Engineer: The target is an AsnC-like helix-turn-helix protein from Propioniferax innocua, with this sequence: MNACDGGRLVDRLADPHRSGSVSHNKTRRRFPDTGAYLKGDVMTVQSYVLVQTLVGQAAEVAENLRQIPGVTRAEDVIGPYDIIVHAEADSVDELGAMIVSKIQQSEGITRTVTCSVVNL

The starting minibinder is: SRRLVNLPKEAVLVLASAMEAEAREALRGQPPEIRERIIELFRRIKRAVREGDPRIVEYADELERLARRAGRPHSFDVFRAAYRRRQ

Predicted structure:
């Protein structure tokens, strides 16, 4: 159903005192969401990334995120997160690298949560 | 940021699911009645998003009251906007 597992890795970056018992969503293997191997020659994997930014920087950060190849949408929102990002890549490994090396390294970001797309 | 974002239904469902998961962790110290009701409201919000149900506004209102009661005030306007985003 829901496969947002960024809580495993990213929650520790943001706020460990937030009770951080990582007990319940251990290692949802992300196989079904990512479709690591598909038949056919057109395959795209995708994910949503929820982003918290430094106060007042959401619009600037969202604009910078939109410039990353593979980020198809980055919108500032109102809520416990500041930006919702949609990203695509040709493989799970490429998507993960984009998230860790590009999205998470963007200036102004304080926390991210990566969510897989499943049948919602 | 000054404008409500026109998010697709899928993105709203992803956001609601992330908030539900975060609530399960963050509210462990709260009375079970408040904690479970908040979690149930996220489930109802997700169903309302899928069905276009106007009760999502009522669910967001109750969720804001309970979040404030739990010491974690949040705006849930993103869910209200999901109901009205298609003019």
């Amino acid at each position: 159903m829901n496969a947002c597992d960024g809580g495993r890795l990213v929650d520790r970056l943001a706020d460990p005192h937030r009770s951080g018992s990582v007990s319940h969503n251990k290692t949802r293997r992300r196989f079904p969401d990512t479709g690591a191997y598909l038949k056919g020659d057109v395959m795209t994997v995708q994910s949503y990334v929820l982003v918290q930014t430094l106060v007042g920087q959401a619009a600037e950060v969202a604009e910078n995120l939109r410039q990353i190849p593979g980020v198809t949408r980055a919108e500032d929102v109102i809520g416990p997160y500041d930006i919702i990002v949609h990203a695509e890549a040709d493989s799970v490994d490429e998507l993960g690298a984009m998230i860790v090396s590009k999205i998470q390294q963007s200036e102004g970001i304080t926390r991210t949560v990566t969510c897989s797309v499943v049948n919602l | 940021s000054r404008r409500l974002v026109n998010l697709p239904k899928e993105a709203v469902l992803v956001l609601a699911s992330a908030m539900e998961a975060e609530a399960r962790e963050a509210l462990r110290g709260q009375p079970p009645e408040i904690r479970e009701r908040i979690i149930e409201l996220f489930r109802r919000i997700k169903r309302a998003v899928r069905e276009g149900d106007p009760r999502i506004v009522e669910y967001a209102d109750e969720l804001e009251r309970l979040a404030r009661r739990a010491g974690r005030p949040h705006s849930f306007d993103v869910f209200r906007a999901a109901y009205r985003r298609r003019q």

Analyst: All the structures and binding outcomes here are computer predictions, based on how a model rates the interface, and none is measured.

Engineer: The first design is E58A. Binder E58 sits in helix 3, with no lasting hold on the target. What happens?

Analyst: Predicted affinity is essentially unchanged, so the starting design stays the current lead. A58 makes no contact either. The binder settles a little differently, with its L4 meeting target V77 and its V5 leaving target E75, perhaps an even trade.

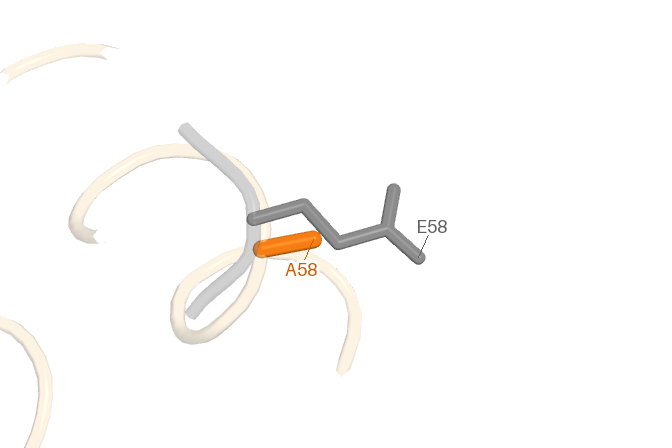
E58A, with no target residue near enough to draw; close-ups show old side chains in gray, new ones in orange and target residues in blue. In every panel, a dashed line is a polar contact in that particular model; only those that persist from model to model count as bonds in the text.

Engineer: What about S17E? That serine, in binder helix 1, grazes target N2.

Analyst: The predicted effect is neutral, and the mutation is not kept. The model cannot place this variant reliably, so what the glutamate touches is unknown.

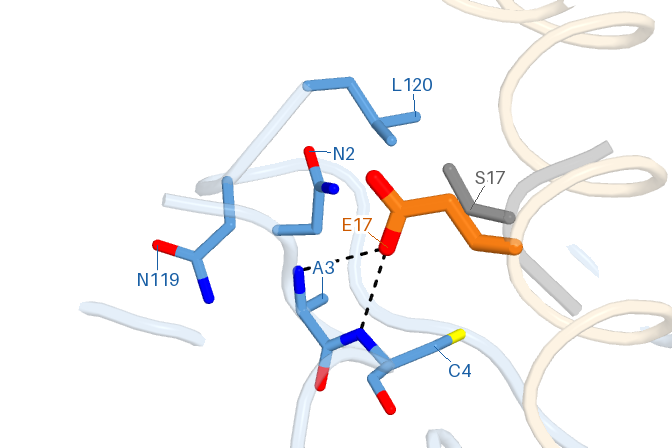
S17E near target N2, A3, C4, N119 and L120.

Engineer: Next door, binder A18 lightly touches target C4, L50 and C115. How does A18I fare?

Analyst: It is a poorer predicted binder, with no dependable placement. Alanine already reaches those residues, so there may be too little room for a branched isoleucine.

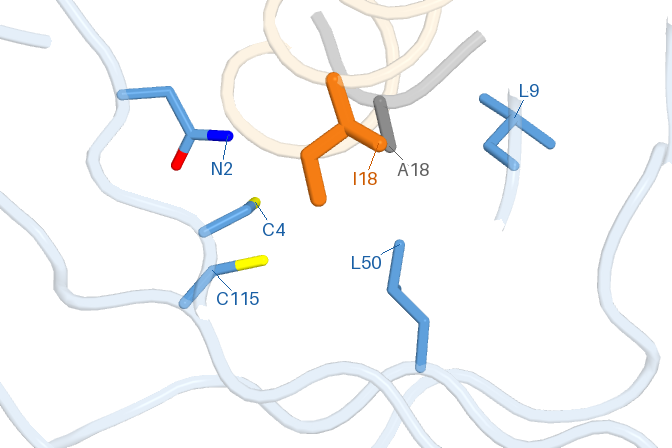
A18I among target N2, C4, L9, L50 and C115.

Engineer: Take L7K, E22T and R28K together. Binder L7 lies in a loop against target E75, V77 and I84. E22, in helix 1, hydrogen-bonds to target Y81 and forms a salt bridge with target R111. R28 is a loop residue without regular contact.

Analyst: The design underperforms in silico, and its binding position is uncertain. Lysine would bring a charge beside nonpolar V77 and I84, while threonine is short and cannot form the salt bridge. Either could contribute, but the mutations are not separated.

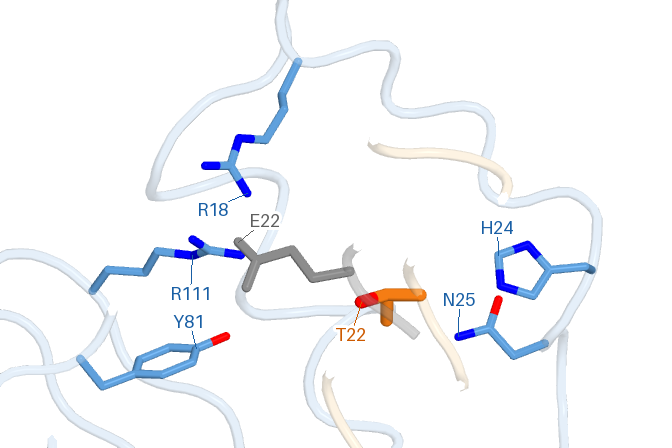
E22T overlaid on the earlier design's pose, near target R18, H24, N25, Y81 and R111.

Engineer: And V5A? This valine, in the binder's opening loop, rests against target E75.

Analyst: Predicted affinity is higher, and this becomes the current lead. A5 has no persistent contact, but binder R3 now lies against target E75, and binder L4 against target V77. The smaller side chain may let the loop settle so that its neighbours fit better.

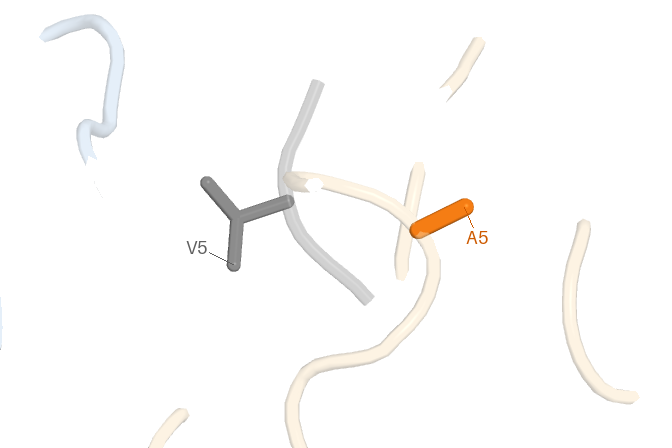
V5A, with the old binder overlaid on the new pose and no target residue within drawing range.

Engineer: Now R3H, L13F and R50Q. Binder R3 forms a salt bridge with target E75, though it is also near the like-charged target R66. Binder L13, in helix 1, leans on target L120, which R50 in helix 2 just brushes.

Analyst: The predicted effect is negative, and no reliable arrangement emerges. Histidine is short and mostly neutral, so it probably gives up the salt bridge, and phenylalanine may fit less well beside L120. No single mutation can be blamed.

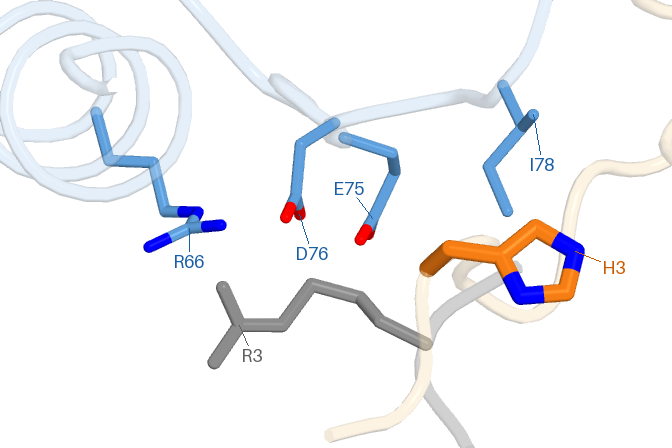
R3H superimposed on the earlier design's pose, with target R66, E75, D76 and I78.

Engineer: How about L7P, L13D and S17D? In the current lead, those binder residues contact target E75, L120 and N2, respectively.

Analyst: The modelled interface deteriorates sharply, leaving the binder's position unclear. Proline constrains the loop backbone, and aspartate at 13 would put a charge against a nonpolar leucine. Aspartate also favors helices poorly, so adding it at both 13 and 17 could weaken helix 1. These remain possibilities.

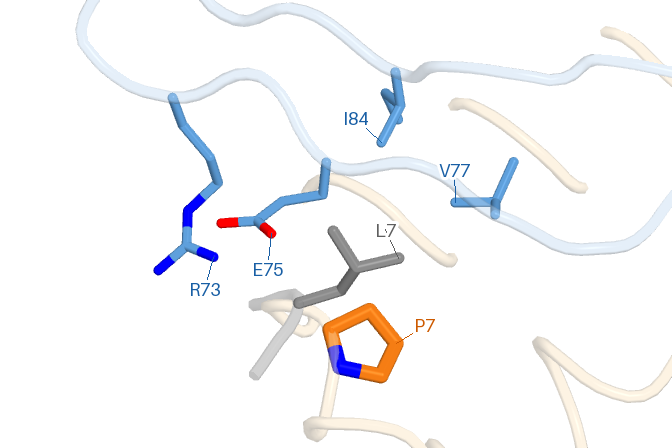
L7P set on the earlier design's pose, beside target R73, E75, V77 and I84.

Engineer: What of E10Y, E22K and E25D, all in binder helix 1? E10 hydrogen-bonds to target Y48 and nestles against it, V117 and L120. E22 pairs with target Y81 and R111, while E25 has no regular partner.

Analyst: Predicted affinity is far lower, with no trustworthy placement. Lysine at 22 would face R111 with the same charge, and tyrosine at 10 may be too bulky. Both designs that replace E22 lose ground, which fits a role for its salt bridge, though both carry other mutations.

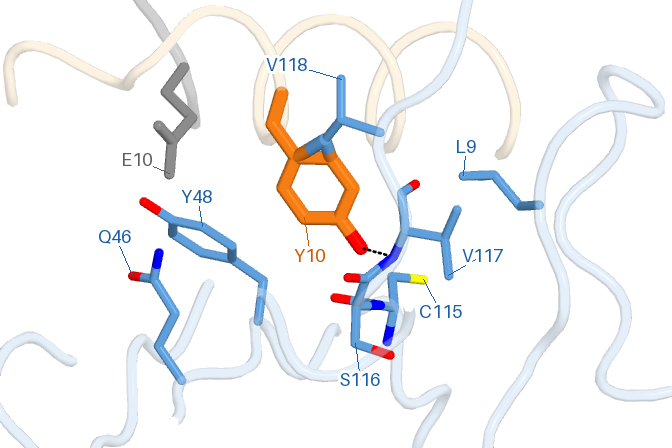
E10Y with target L9, Q46, Y48, C115, S116, V117 and V118.

Engineer: What does P8A do alone? The proline sits just before binder helix 1, against target R73.

Analyst: It makes a much poorer predicted binder, which the model cannot position with confidence. Proline's ring offers a contact surface and also restricts the backbone. Alanine may lose both that contact and the loop shape leading into the helix.

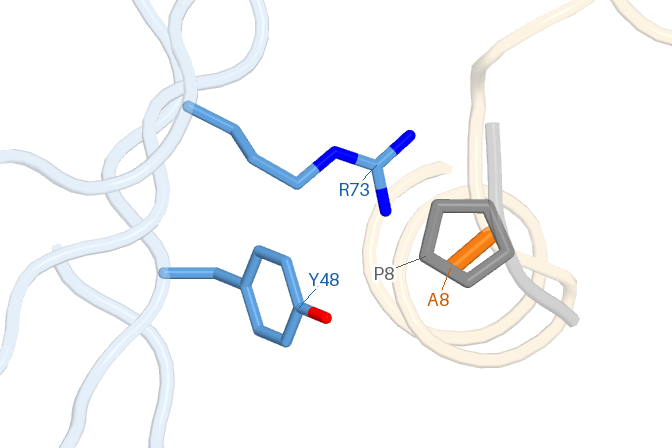
P8A beside target Y48 and R73.

Engineer: Suppose E58A is made again, now alongside V5A. Binder E58 still has no consistent target partner.

Analyst: Again the modelled interface is about the same, and the mutation is left out. A58 stays clear of the target, so this position appears to matter little.

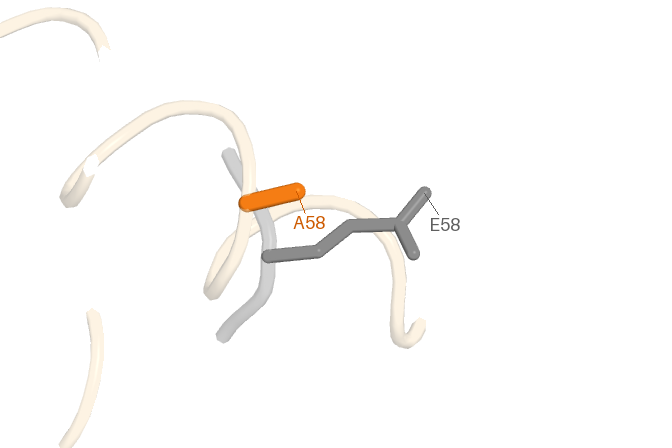
E58A, with no target residue close enough to show.

Engineer: Consider L15Y, R72W and F79L. Binder L15, in helix 1, touches target L50. Neither R72, in a loop, nor F79, in helix 4, keeps contact with the target.

Analyst: This design outperforms the current lead by a wide margin in silico and replaces it. Y15 keeps L50, reaches target V77, P80, Y81 and I84, and hydrogen-bonds to the backbone of Y81. Tyrosine suits such a site, with a ring to cover nonpolar surface and a hydroxyl to meet the backbone.

The binder also repositions. Its M19 gains target Y81, its F76 meets target P80, and its D77 forms a backbone-to-backbone hydrogen bond with target I78, while its R3 stops lying against target E75. W72 and L79 make no lasting contact. Y15 is the likeliest contributor, but the other two could help by reshaping the binder, so the credit belongs to the set.

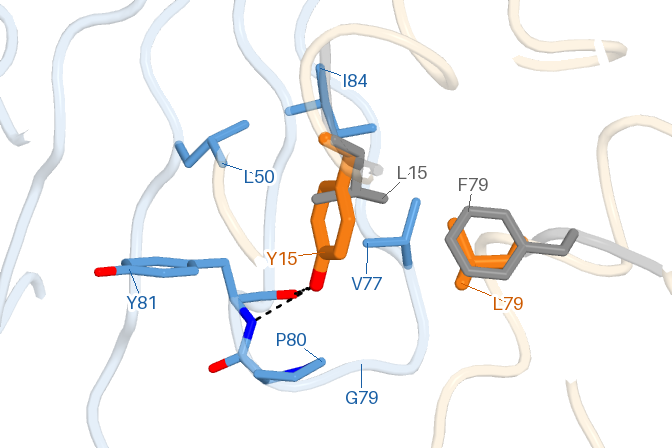
L15Y and F79L with target L50, V77, G79, P80, Y81 and I84.

Engineer: Then N6R, V14A and Y15L? Binder N6, in the opening loop, has a backbone hydrogen bond with target R73. V14, in helix 1, lies against target Y48, C115 and L120, and Y15 fills the site just described.

Analyst: The predicted effect is strongly negative. R6 only skims R73, A14 retains just Y48, and L15 touches only I84. As the binder moves, its P8 leaves target R73, and its E10 loses both the hydrogen bond to target Y48 and the contact with V117. Smaller side chains probably leave helix 1 poorly seated, and arginine may repel R73. Since the mutations come together, this does not isolate the tyrosine's worth.

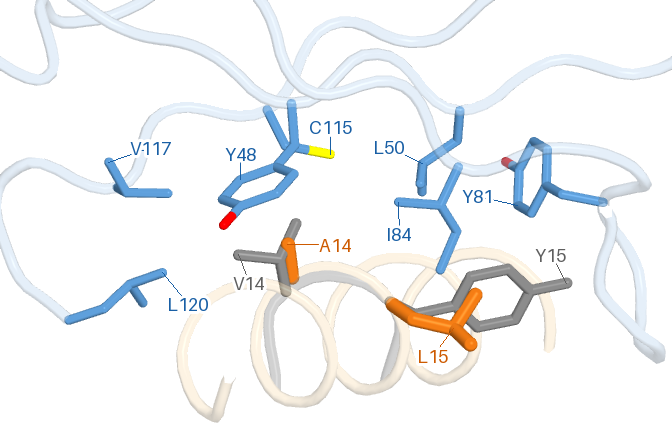
Y15L and V14A with target Y48, L50, Y81, I84, C115, V117 and L120.

Engineer: Next come L4F, E10N and Y15K. Binder L4 now has no stable contact. E10 holds target Y48, V117 and L120, and Y15 spans the patch from target L50 to Y81.

Analyst: Predicted affinity is much lower, and the binding arrangement is unresolved. Lysine would put a charge into the largely nonpolar site of Y15, and asparagine may be too short to reproduce the hydrogen bond of E10. Their separate effects, and that of L4F, are unknown.

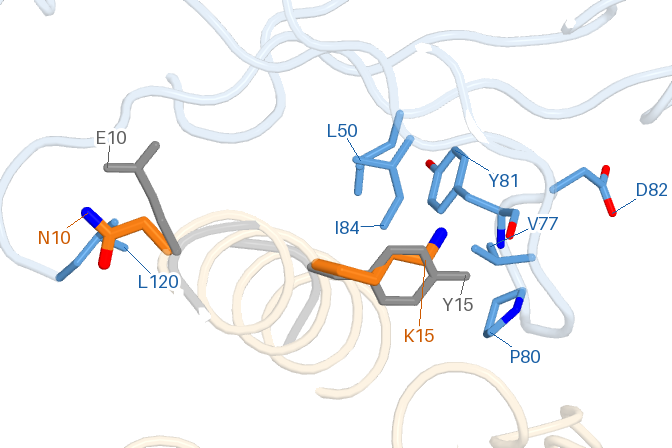
Y15K and E10N laid over the earlier design's pose, with target L50, V77, P80, Y81, D82, I84 and L120.

Engineer: And A67G? That alanine is in binder helix 3, without any regular target contact.

Analyst: The modelled interface improves, making this the current lead. G67 does not engage the target either, so the contacts do not explain the gain. A subtle change in the binder's own shape is possible.

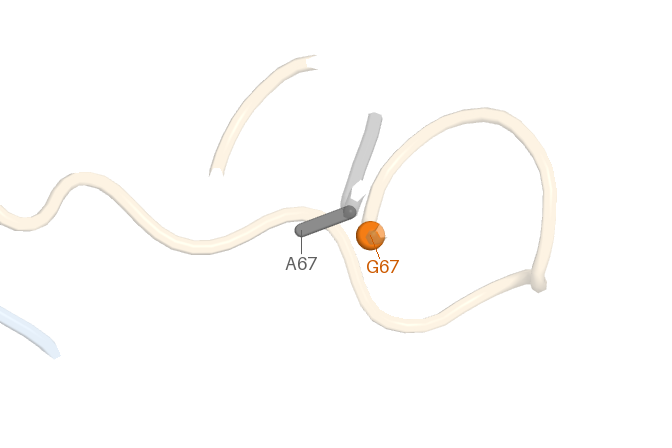
A67G, with no target residue nearby to draw.

Engineer: How does V14L do? Binder V14 currently sits against target Y48 and C115.

Analyst: It underperforms badly in silico, with no convincing placement. Leucine is also nonpolar but reaches farther, and may push helix 1 away. Together with the contacts lost in the design containing V14A, this suggests a space that fits valine closely.

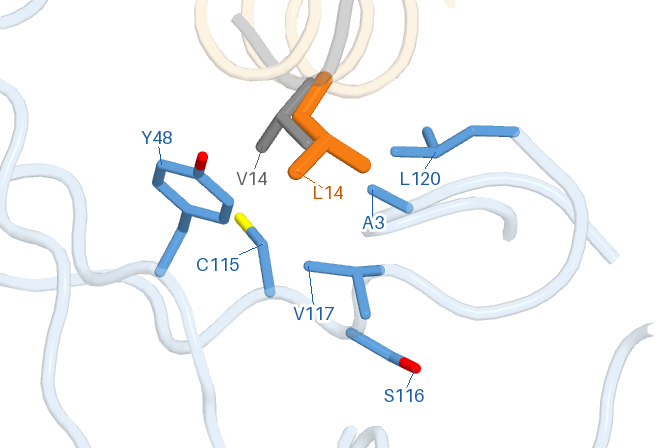
V14L overlaid on the earlier design's pose, among target A3, Y48, C115, S116, V117 and L120.

Engineer: What about Q30A, E33R and E36R? Binder Q30 is in a loop and the glutamates are in helix 2, none in sustained contact with the target.

Analyst: The result is a far poorer predicted binder. The new residues make no contact either, yet the binder shifts. Its Y15 loses target V77, and its D77 loses the backbone bond to target I78. Reversing two charges might disturb the binder's fold or its electrostatic match with the target, but the cause is unclear.

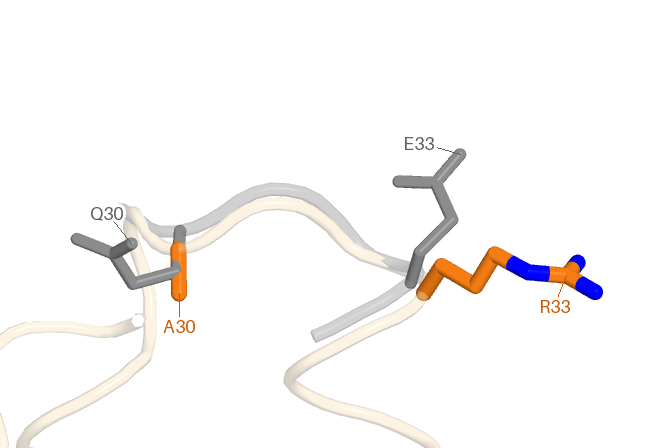
Q30A and E33R, with no target residue close enough to appear.

Engineer: And S17A? Here binder S17 makes only glancing contact with target A3.

Analyst: Predicted affinity holds about level, so serine stays. A17 just brushes target L120. As with S17E, the result suggests a peripheral position that contributes little.

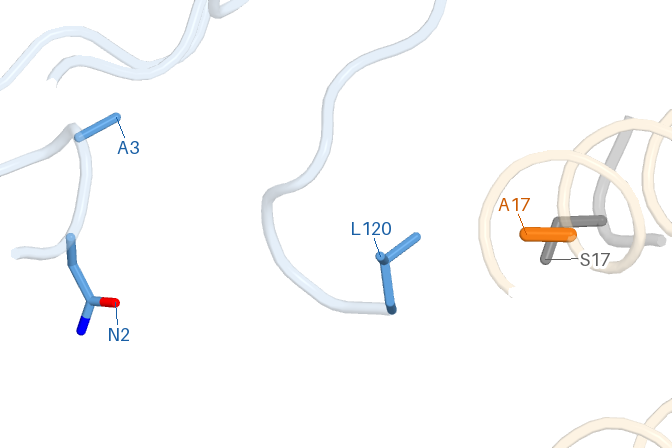
S17A near target N2, A3 and L120.

Engineer: Which design is best overall, and what does this target want?

Analyst: The best carries V5A, L15Y, A67G, R72W and F79L. It is a far better predicted binder than the start, with a confidently modelled interface. Its sequence is: SRRLANLPKEAVLVYASAMEAEAREALRGQPPEIRERIIELFRRIKRAVREGDPRIVEYADELERLGRRAGWPHSFDVLRAAYRRRQ

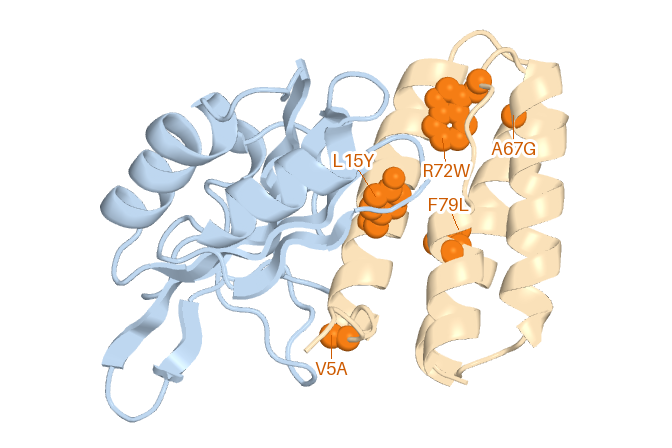
The final complex, with the target in pale blue, the binder in pale orange and side chains that differ from the start as orange spheres.

Analyst: The predictions favor a closely fitted helix 1. On the binder, that means valine at 14 against target Y48 and C115, a small alanine at 18 beside target C4, and tyrosine at 15 covering target L50, V77, P80, Y81 and I84 while bonding to the backbone. Glutamates flank this core, with E10 hydrogen-bonding to target Y48 and E22 pairing with target Y81 and R111. The evidence for positions 10, 15 and 22 comes from combined mutations.

In the binder's opening loop, the predictions favor a small residue at 5, nonpolar L7 against target E75 and I84, and proline at 8 against target R73, with R3 forming a salt bridge to target E75. Across the interface, binder M19, H74 and F76 gather around target P80, while the backbones of binder D77 and V78 bond to target I78.

They disfavor extra bulk at binder positions 14 and 18, the loss of P8 and, less certainly, charges at 7, 13 or 15 and replacement of E10 or E22. Even residues away from the target need care, since mutations there can move predicted affinity in either direction.